Engineer: The target is the bacterial thiamine biosynthesis protein ThiS: MNAKTIGIILNGSEIHLKSNSLKELIDSLNLSEARFAVEINREIVPKSQIDNYTLNDKDEVEIVIAVGGG

The starting antibody Fv, numbered sequentially along each chain, is: VH: EVQLVQSGAEVKKPGASVKVSCKASGYTSNLYVIHWVRQAPGQGLEWIGGILTFIGIPYYRRKFQGRVTMTADTSTSTVYMELSSLRSEDTAVYYCARSDLSNSLRRGYFDYWGQGTLVTVSS VL: DVQVTQSPSSLSASVGDRVTITCRSSQSLTDSDGDNYLSWYLHKPGKAPQLLIYDASNRASGVPDRFSGSGSGTDFTLTISSLQPEDFATYYCLQSEYRPFTFGQGTKVEIK

Modelled complex:
């Protein structure tokens, strides 16, 4: 078994992830059909970069509802 | 101690809407989902959808898409489910239930339940 | 949608009997890490459902040890080793591996 466990802060709460993939985090929250924005360490991650984004241990991730059209 | 307290029973006419509240208390983490489950008379349990309370993003079973709206008010720790265009077959007891994501984001079992809200749709 | 079928739909049993309820899923509920996304609930009229078993085999807090769960893949079992008068209820399994989440149709257990 490959354990890729990392600890992150998600919307202010600590959680441990089985994978360092931001895509897998988003998929586990079932957000693929929703309009949302992601900030990691206070920097916006464009939706186009999510599929290939690798999280690091202790990353501060903020997921919010995206407002406005884009 | 975790509690989910729901709003009281409602009687509605076909075509109306109903909005049921679910107030959470006793939580130490914001990482949870509030699910809605209903039981019509003589029927089993039916999952309607859920809302990621810490983000405010809902997800709905397809059969309810377009008729159901779930919202979260984090200032009052209250989730709302509104069901519109009511039909007689929407008569049911509606439950809110929690899944706690703090140990696993894929957690899908409901450890705490509200007391239920009877919604009666009759002409 | 993943279909979940309970068996039997109802049963009558005496206090002290061993009761077994099965839950069969149209798709495997076991993920690549071996976690089972199947849970069991007890439901009495006029009361909220109560979690009994999560992850197929883990007893929820405060649930008596006469309740046990087993299984993996598509086949799961809830066992009540010695039925008590308070165990008269309808029992439901829930699959939560795939959206939409789906319950079994329920098993009504009547105490003779």
């Amino acid at each position: 078994m490959n354990a890729k466990t990392i600890g992150i802060i998600l919307n202010g709460s600590e959680i441990h992830l089985k994978s360092n993939s931001l895509k897998e985090l988003i998929d586990s929250l079932n957000l693929s059909e929703a309009r949302f924005a992601v900030e990691i360490n206070r920097e916006i991650v464009p939706k186009s970069q999510i599929d290939n984004y690798t999280l690091n241990d202790k990353d501060e991730v903020e997921i919010v509802i995206a407002v406005g059209g884009g | 101690e975790v509690q989910l307290v729901q709003s009281g029973a409602e009687v509605k006419k076909p075509g109306a809407s109903v909005k049921v509240s679910c107030k959470a208390s006793g939580y130490t983490s914001n990482l949870y989902v509030i699910h809605w489950v209903r039981q019509a008379p003589g029927q089993g349990l039916e999952w309607i959808g859920g809302i990621l309370t810490f983000i405010g993003i809902p997800y709905y079973r397809r059969k309810f898409q377009g008729r159901v709206t779930m919202t979260a008010d984090t200032s009052t720790s209250t989730v709302y489910m509104e069901l519109s265009s009511l039909r007689s077959e929407d008569t049911a007891v509606y439950y809110c239930a929690r899944s706690d994501l703090s140990n696993s984001l894929r957690r899908g079992y409901f450890d705490y339940w509200g007391q239920g809200t009877l919604v009666t749709v009759s002409s | 949608d993943v279909q979940v079928t309970q068996s039997p739909s109802s049963l009558s049993a005496s206090v002290g009997d061993r009761v077994t309820i099965t839950c069969r899923s149209s798709q495997s509920l076991t993920d690549s890490d071996g976690d089972n996304y199947l849970s069991w609930y007890l439901h009495k009229p006029g009361k909220a459902p109560q979690l009994l078993i999560y992850d197929a085999s883990n007893r929820a807090s405060g649930v008596p040890d006469r309740f046990s769960g087993s299984g993996s893949g598509t086949d799961f079992t809830l066992t009540i080793s010695s039925l008590q008068p308070e165990d008269f209820a309808t029992y439901y399994c829930l699959q939560s591996e795939y959206r939409p989440f789906t319950f079994g149709q329920g098993t009504k257990v009547e105490i003779k």

Analyst: All structures and binding effects here are predictions from computer-built interfaces, not measurements.

Engineer: Heavy-chain Ile55 rests against target Leu31, Ile63 and Val64. Does Ile55→Leu weaken or strengthen the predicted association?

Analyst: It does neither, so the parent sequence stands. Leucine keeps target Leu31 and Ile63 and trades Val64 for Ile65, while heavy-chain Ile57 loses target Ala34. A similarly sized aliphatic side chain seems to serve equally well.

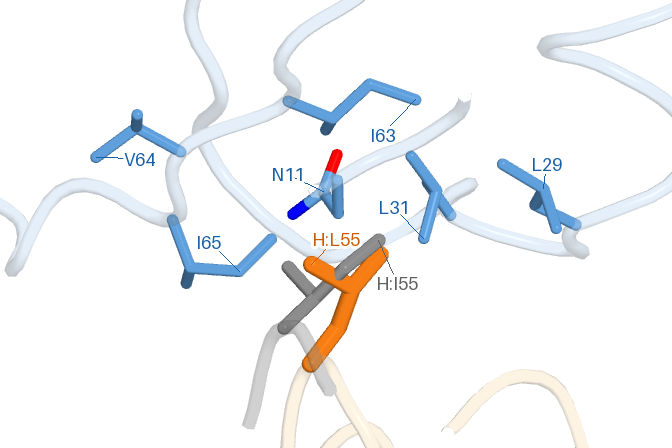
Heavy-chain Ile55→Leu, with the old side chain gray, the new one orange, and target residues including Leu31, Ile63, Val64 and Ile65 blue. Dashes in these pictures mark polar contacts in a single prediction; the discussion ignores those that don't recur across predictions.

Engineer: Heavy-chain Leu31 touches target Leu10, Ser13 and Ile15. Is binding lost with Leu31→Phe?

Analyst: Yes, predicted binding declines sharply. The mutant cannot be placed reliably, so its contacts are unknown. The ring may be too bulky for this spot against the target's strands.

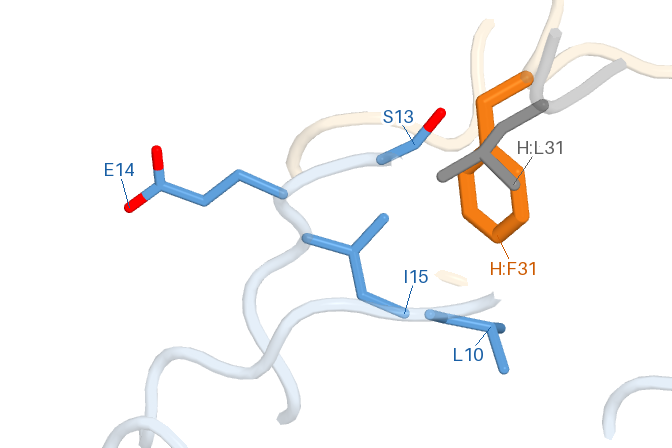
Heavy-chain Leu31→Phe beside target Leu10, Ser13 and Ile15.

Engineer: Light-chain Asp31 has no consistent target contact. Does Asp31→Arg strengthen the antibody's hold?

Analyst: No, modelled binding gets weaker, and no dependable bound arrangement emerges. Target Lys18 lies nearby, so a positive charge may be unwelcome.

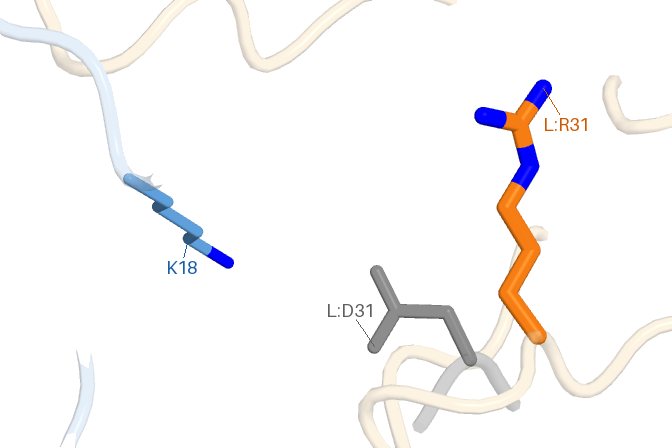
Light-chain Asp31→Arg near target Lys18.

Engineer: Heavy-chain Leu52 leans on target Leu29. Does the Leu52→Phe mutant bind less well than the parent sequence?

Analyst: No, it is predicted to bind about as well, and leucine stays. The ring still meets target Leu29. Neighboring residues gain contacts with target Leu29 and Asn30, including a backbone hydrogen bond from heavy-chain Pro58, but lose target Asn11, Ala34 and Ile63. These shifts plausibly cancel.

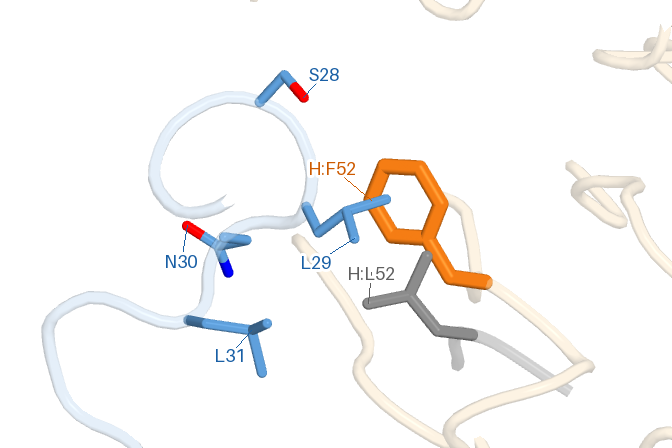
Heavy-chain Leu52→Phe beside target Leu29, Asn30 and Leu31.

Engineer: Back at light-chain Asp31, which lacks a steady partner, does binding survive Asp31→Ala intact?

Analyst: No, it weakens in the prediction. Alanine has no steady partner either, so contacts don't explain this. Since both replacements remove a negative charge, attraction to target Lys18 may matter.

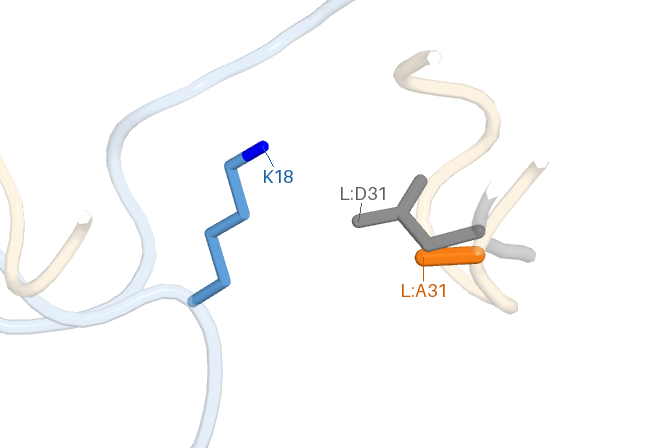
Light-chain Asp31→Ala near target Lys18.

Engineer: Heavy-chain Phe54 lies against target Asn11. Does Phe54→Tyr compromise binding relative to the parent sequence?

Analyst: Yes, it severely compromises predicted binding and leaves the complex uncertain. Tyrosine adds only a hydroxyl, which perhaps lacks room or a hydrogen-bond partner.

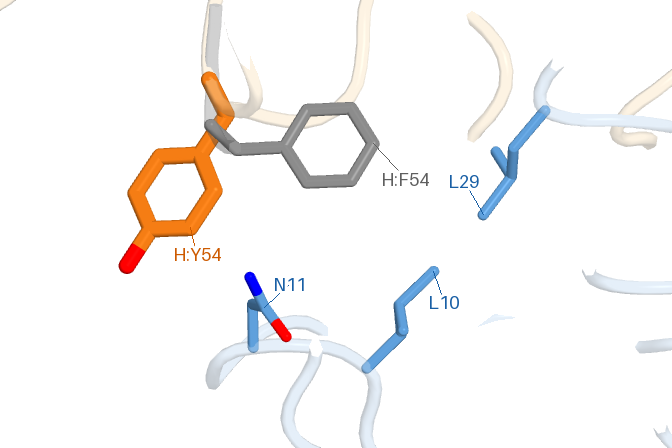
Heavy-chain Phe54→Tyr beside target Leu10, Asn11 and Leu29.

Engineer: Heavy-chain Ile55 contacts target Leu31, Ile63 and Val64. Does Ile55→Phe weaken or strengthen the association?

Analyst: It weakens the computed association. The ring touches target Leu29, Ile63 and Ile65. Despite new contacts elsewhere, heavy-chain Asn30 loses its hydrogen bond to the backbone of target Asn11, and packing against target Ser13 and Ala34 is lost. Since leucine is tolerated, the larger ring probably nudges the interface out of place.

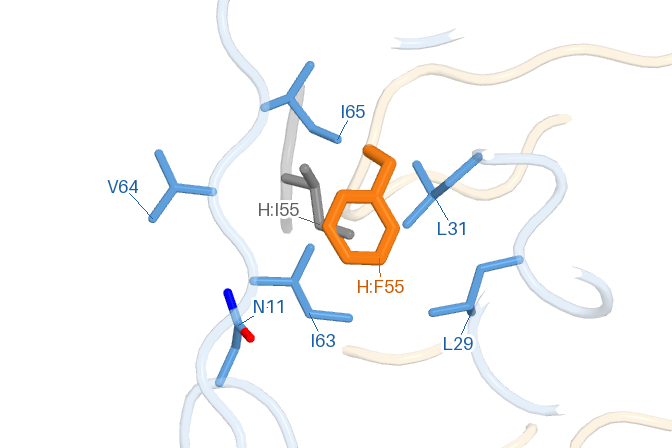
Heavy-chain Ile55→Phe among target Leu29, Leu31, Ile63 and Ile65.

Engineer: Light-chain Asp33 forms a salt bridge with target Lys18. Is binding lost with Asp33→Arg?

Analyst: Yes, expected binding declines steeply, with no trustworthy structure to inspect. Reversing the charge likely turns attraction into repulsion.

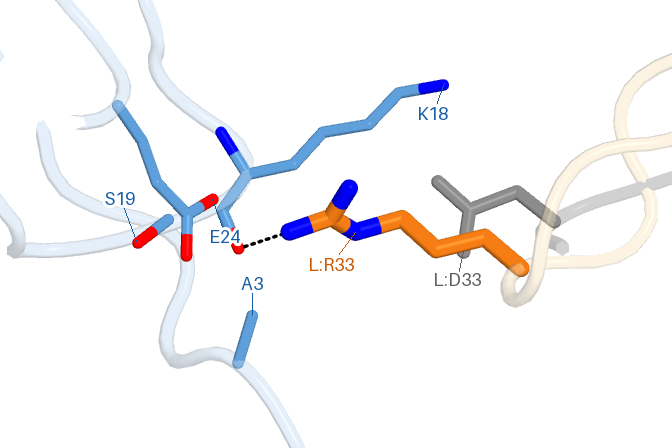
Light-chain Asp33→Arg near target Lys18, Ser19 and Glu24.

Engineer: Light-chain Arg99 sits against target Asn30. Does Arg99→Gly strengthen the hold on the target?

Analyst: No, predicted binding gets weaker. Glycine loses the contact, and although heavy-chain Tyr59 now meets target Asn30, that apparently cannot replace the long side chain.

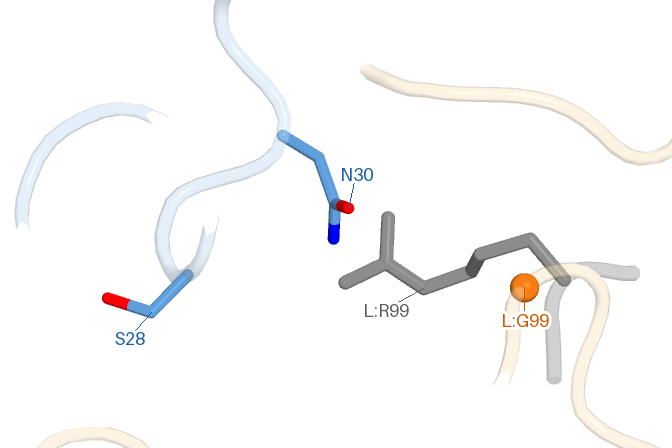
Light-chain Arg99→Gly near target Ser28 and Asn30.

Engineer: Heavy-chain Ile57 covers target Leu31, Ala34 and Ile65. Does the Ile57→Tyr mutant bind less well than the parent sequence?

Analyst: No, it is predicted to bind better, and it becomes the parent sequence. Tyrosine has the same partners, so new contacts don't account for the gain. Its broad ring may cover this hydrophobic patch more fully.

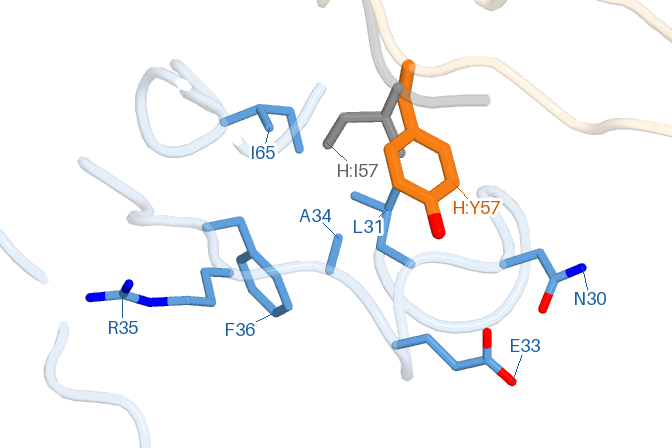
Heavy-chain Ile57→Tyr beside target Leu31, Ala34 and Ile65.

Engineer: Heavy-chain Leu105 now touches target Ile15, Ser28 and Leu29. Does binding survive Leu105→Pro intact?

Analyst: Yes, and it improves in the prediction, so the swap is kept. Proline nestles between target strand residues Ile15 and Leu17 and helix residues Leu25 and Ser28. Heavy-chain Ser102 gains a backbone-to-backbone hydrogen bond with target His16, and heavy-chain Arg106 reaches target Ser28. Proline restricts backbone motion, which may hold CDR-H3 in a shape that pairs with the strand.

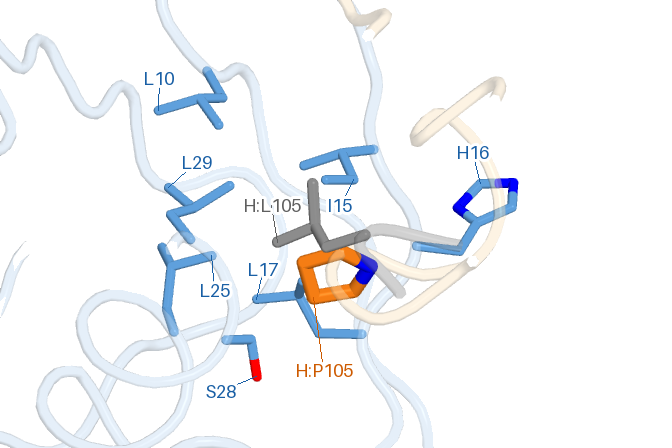
Heavy-chain Leu105→Pro among target Ile15, His16, Leu17, Leu25 and Ser28.

Engineer: Light-chain Tyr98 makes no lasting target contact. Does Tyr98→Phe compromise binding?

Analyst: No, modelled binding roughly matches the parent sequence, which is retained. Phenylalanine also stays clear of the target, so the hydroxyl seems to contribute little.

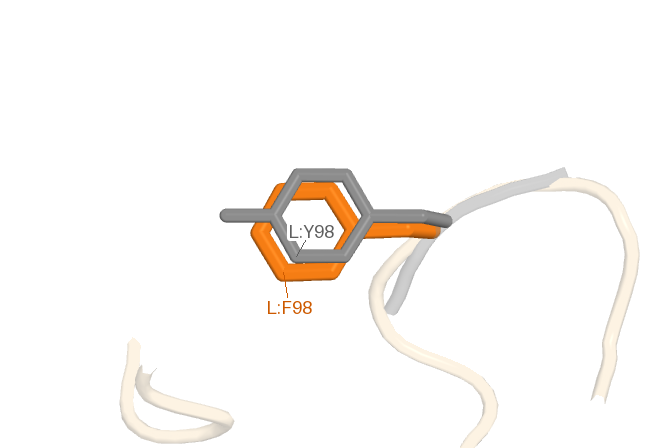
Light-chain Tyr98→Phe, with no target residue close enough to show.

Engineer: Heavy-chain Tyr57 lies over target Leu31, Ala34 and Ile65. Does Tyr57→Lys weaken or strengthen the association?

Analyst: It weakens the predicted association. Lysine reaches the same residues, but a thin, flexible chain with a charged tip probably suits this nonpolar surface less than a ring does.

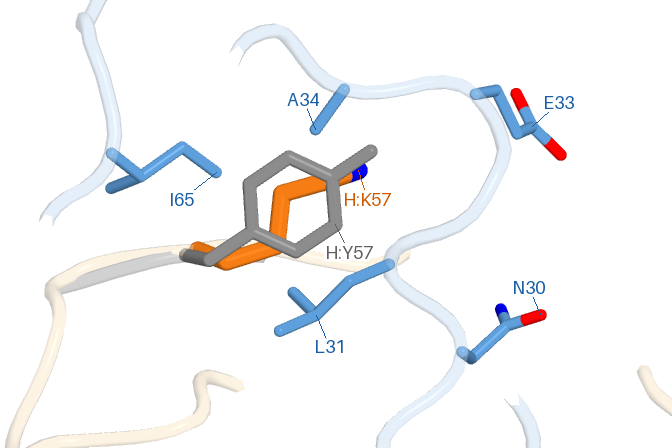
Heavy-chain Tyr57→Lys beside target Leu31, Ala34 and Ile65.

Engineer: Heavy-chain Ser104 only grazes target His16. Is binding lost with Ser104→Asn?

Analyst: No, the prediction is a gain, and the swap joins the parent sequence. Asparagine brushes both target His16 and Lys18. Its longer polar side chain may complement them, though such faint contacts leave the reason unclear.

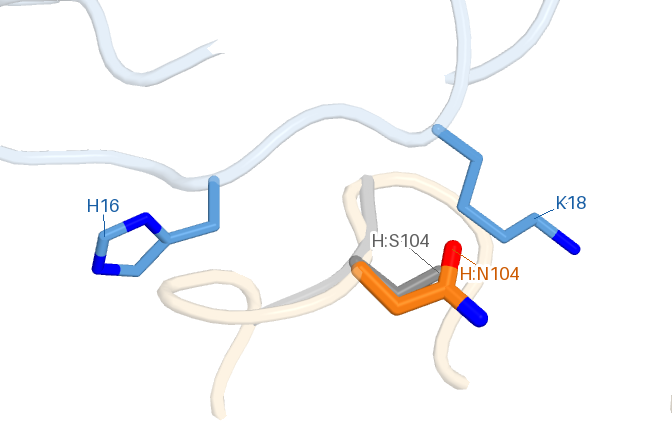
Heavy-chain Ser104→Asn near target His16 and Lys18.

Engineer: Heavy-chain Gly56 has no regular partner on the target. Does Gly56→Leu strengthen the antibody's grip?

Analyst: No, computed binding stays roughly where it was, and glycine remains. Leucine finds no partner either, probably because it lies outside the interface. Neighbors gain contacts with target Leu29 and Ile63, while heavy-chain Leu52 loses target Leu31.

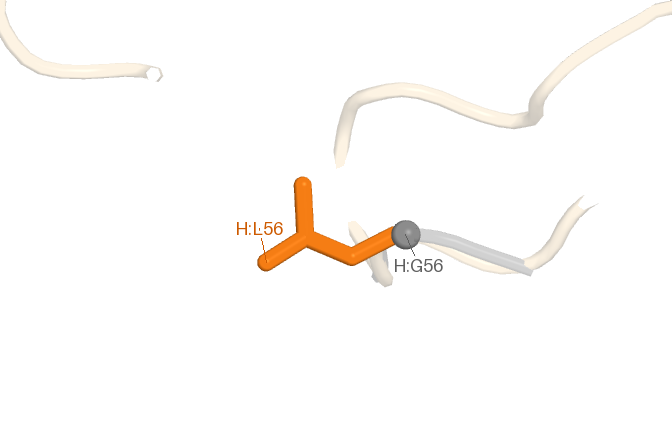
Heavy-chain Gly56→Leu, with no target residue near enough to draw.

Engineer: Light-chain Asp35 makes a salt bridge with target Lys18. Does the Asp35→Glu mutant bind less well than the parent sequence?

Analyst: No, it is expected to bind about as well, and aspartate stays. Glutamate preserves the bridge, suggesting that charge matters more than length here.

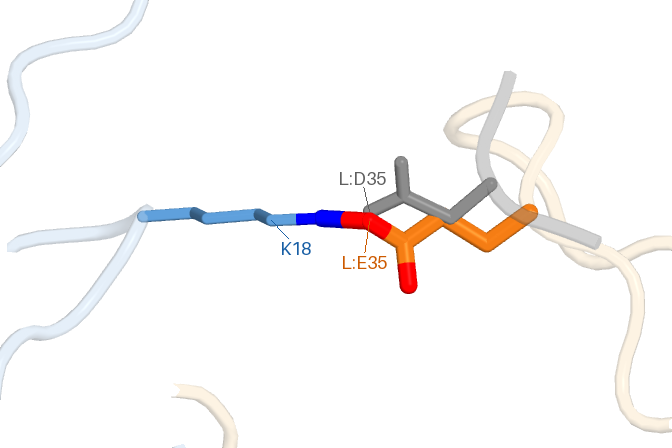
Light-chain Asp35→Glu beside target Lys18.

Engineer: Heavy-chain Tyr57 still covers target Leu31, Ala34 and Ile65. Does binding survive Tyr57→Gly intact?

Analyst: No, predicted binding weakens greatly. Glycine loses those contacts and heavy-chain Leu52 slips off target Leu31, although heavy-chain Ile55 picks up target Ile63. Together with the isoleucine and lysine results, this suggests the position rewards broad nonpolar coverage.

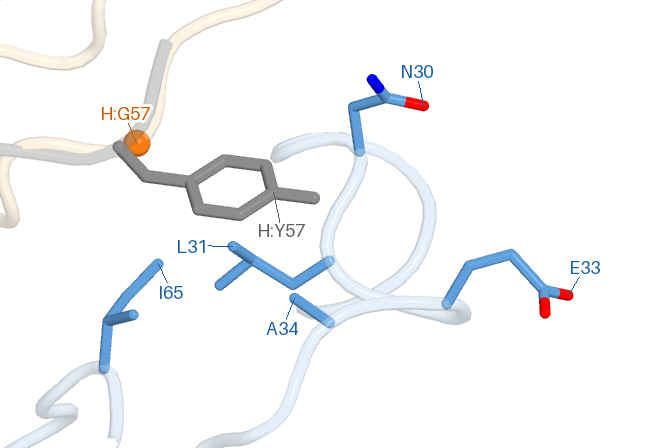
Heavy-chain Tyr57→Gly near target Leu31, Ala34 and Ile65.

Engineer: Which design comes out best overall?

Analyst: The one combining heavy-chain Ile57→Tyr, Leu105→Pro and Ser104→Asn. It is predicted to bind far better than the starting antibody, with a confidently modelled interface.

Its sequence is: VH: EVQLVQSGAEVKKPGASVKVSCKASGYTSNLYVIHWVRQAPGQGLEWIGGILTFIGYPYYRRKFQGRVTMTADTSTSTVYMELSSLRSEDTAVYYCARSDLSNNPRRGYFDYWGQGTLVTVSS VL: DVQVTQSPSSLSASVGDRVTITCRSSQSLTDSDGDNYLSWYLHKPGKAPQLLIYDASNRASGVPDRFSGSGSGTDFTLTISSLQPEDFATYYCLQSEYRPFTFGQGTKVEIK

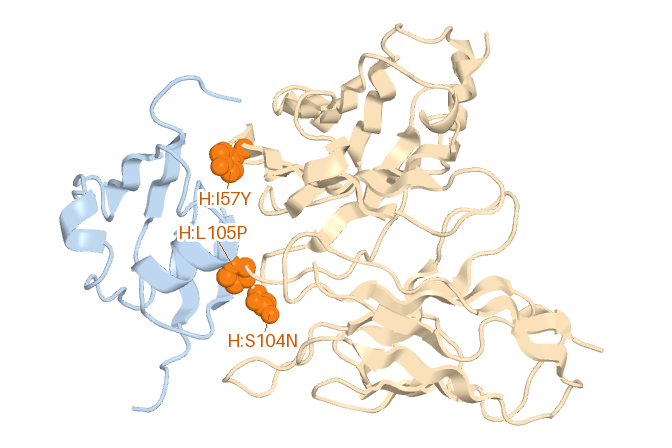
The final complex, with the target pale blue, the antibody pale orange, and the changed heavy-chain side chains Tyr57, Asn104 and Pro105 as orange spheres.

Engineer: What does this target want from a binder?

Analyst: The predictions favor well-fitted hydrophobic side chains, with acidic ones around target Lys18. The patch of target Leu31, Ala34 and Ile65 prefers tyrosine at heavy-chain 57 among the residues tried, alongside isoleucine or leucine at heavy-chain 55. Target Leu29 accepts leucine or phenylalanine at heavy-chain 52.

Between the target's strand and helix, they favor heavy-chain Pro105 with Asn104 beside it and the Ser102 backbone bonded to target His16. Heavy-chain Asn30, Leu31 and Phe54 hold the target stretch from Leu10 to Ile15. Light-chain Asp31, Asp33 and Asp35 all form salt bridges with target Lys18 in the final model, and glutamate also serves at light-chain 35.

The predictions argue against removing or reversing those negative charges, placing phenylalanine at heavy-chain 31 or 55, adding a hydroxyl to heavy-chain Phe54, putting lysine at heavy-chain 57, or cutting heavy-chain Tyr57 or light-chain Arg99 down to glycine.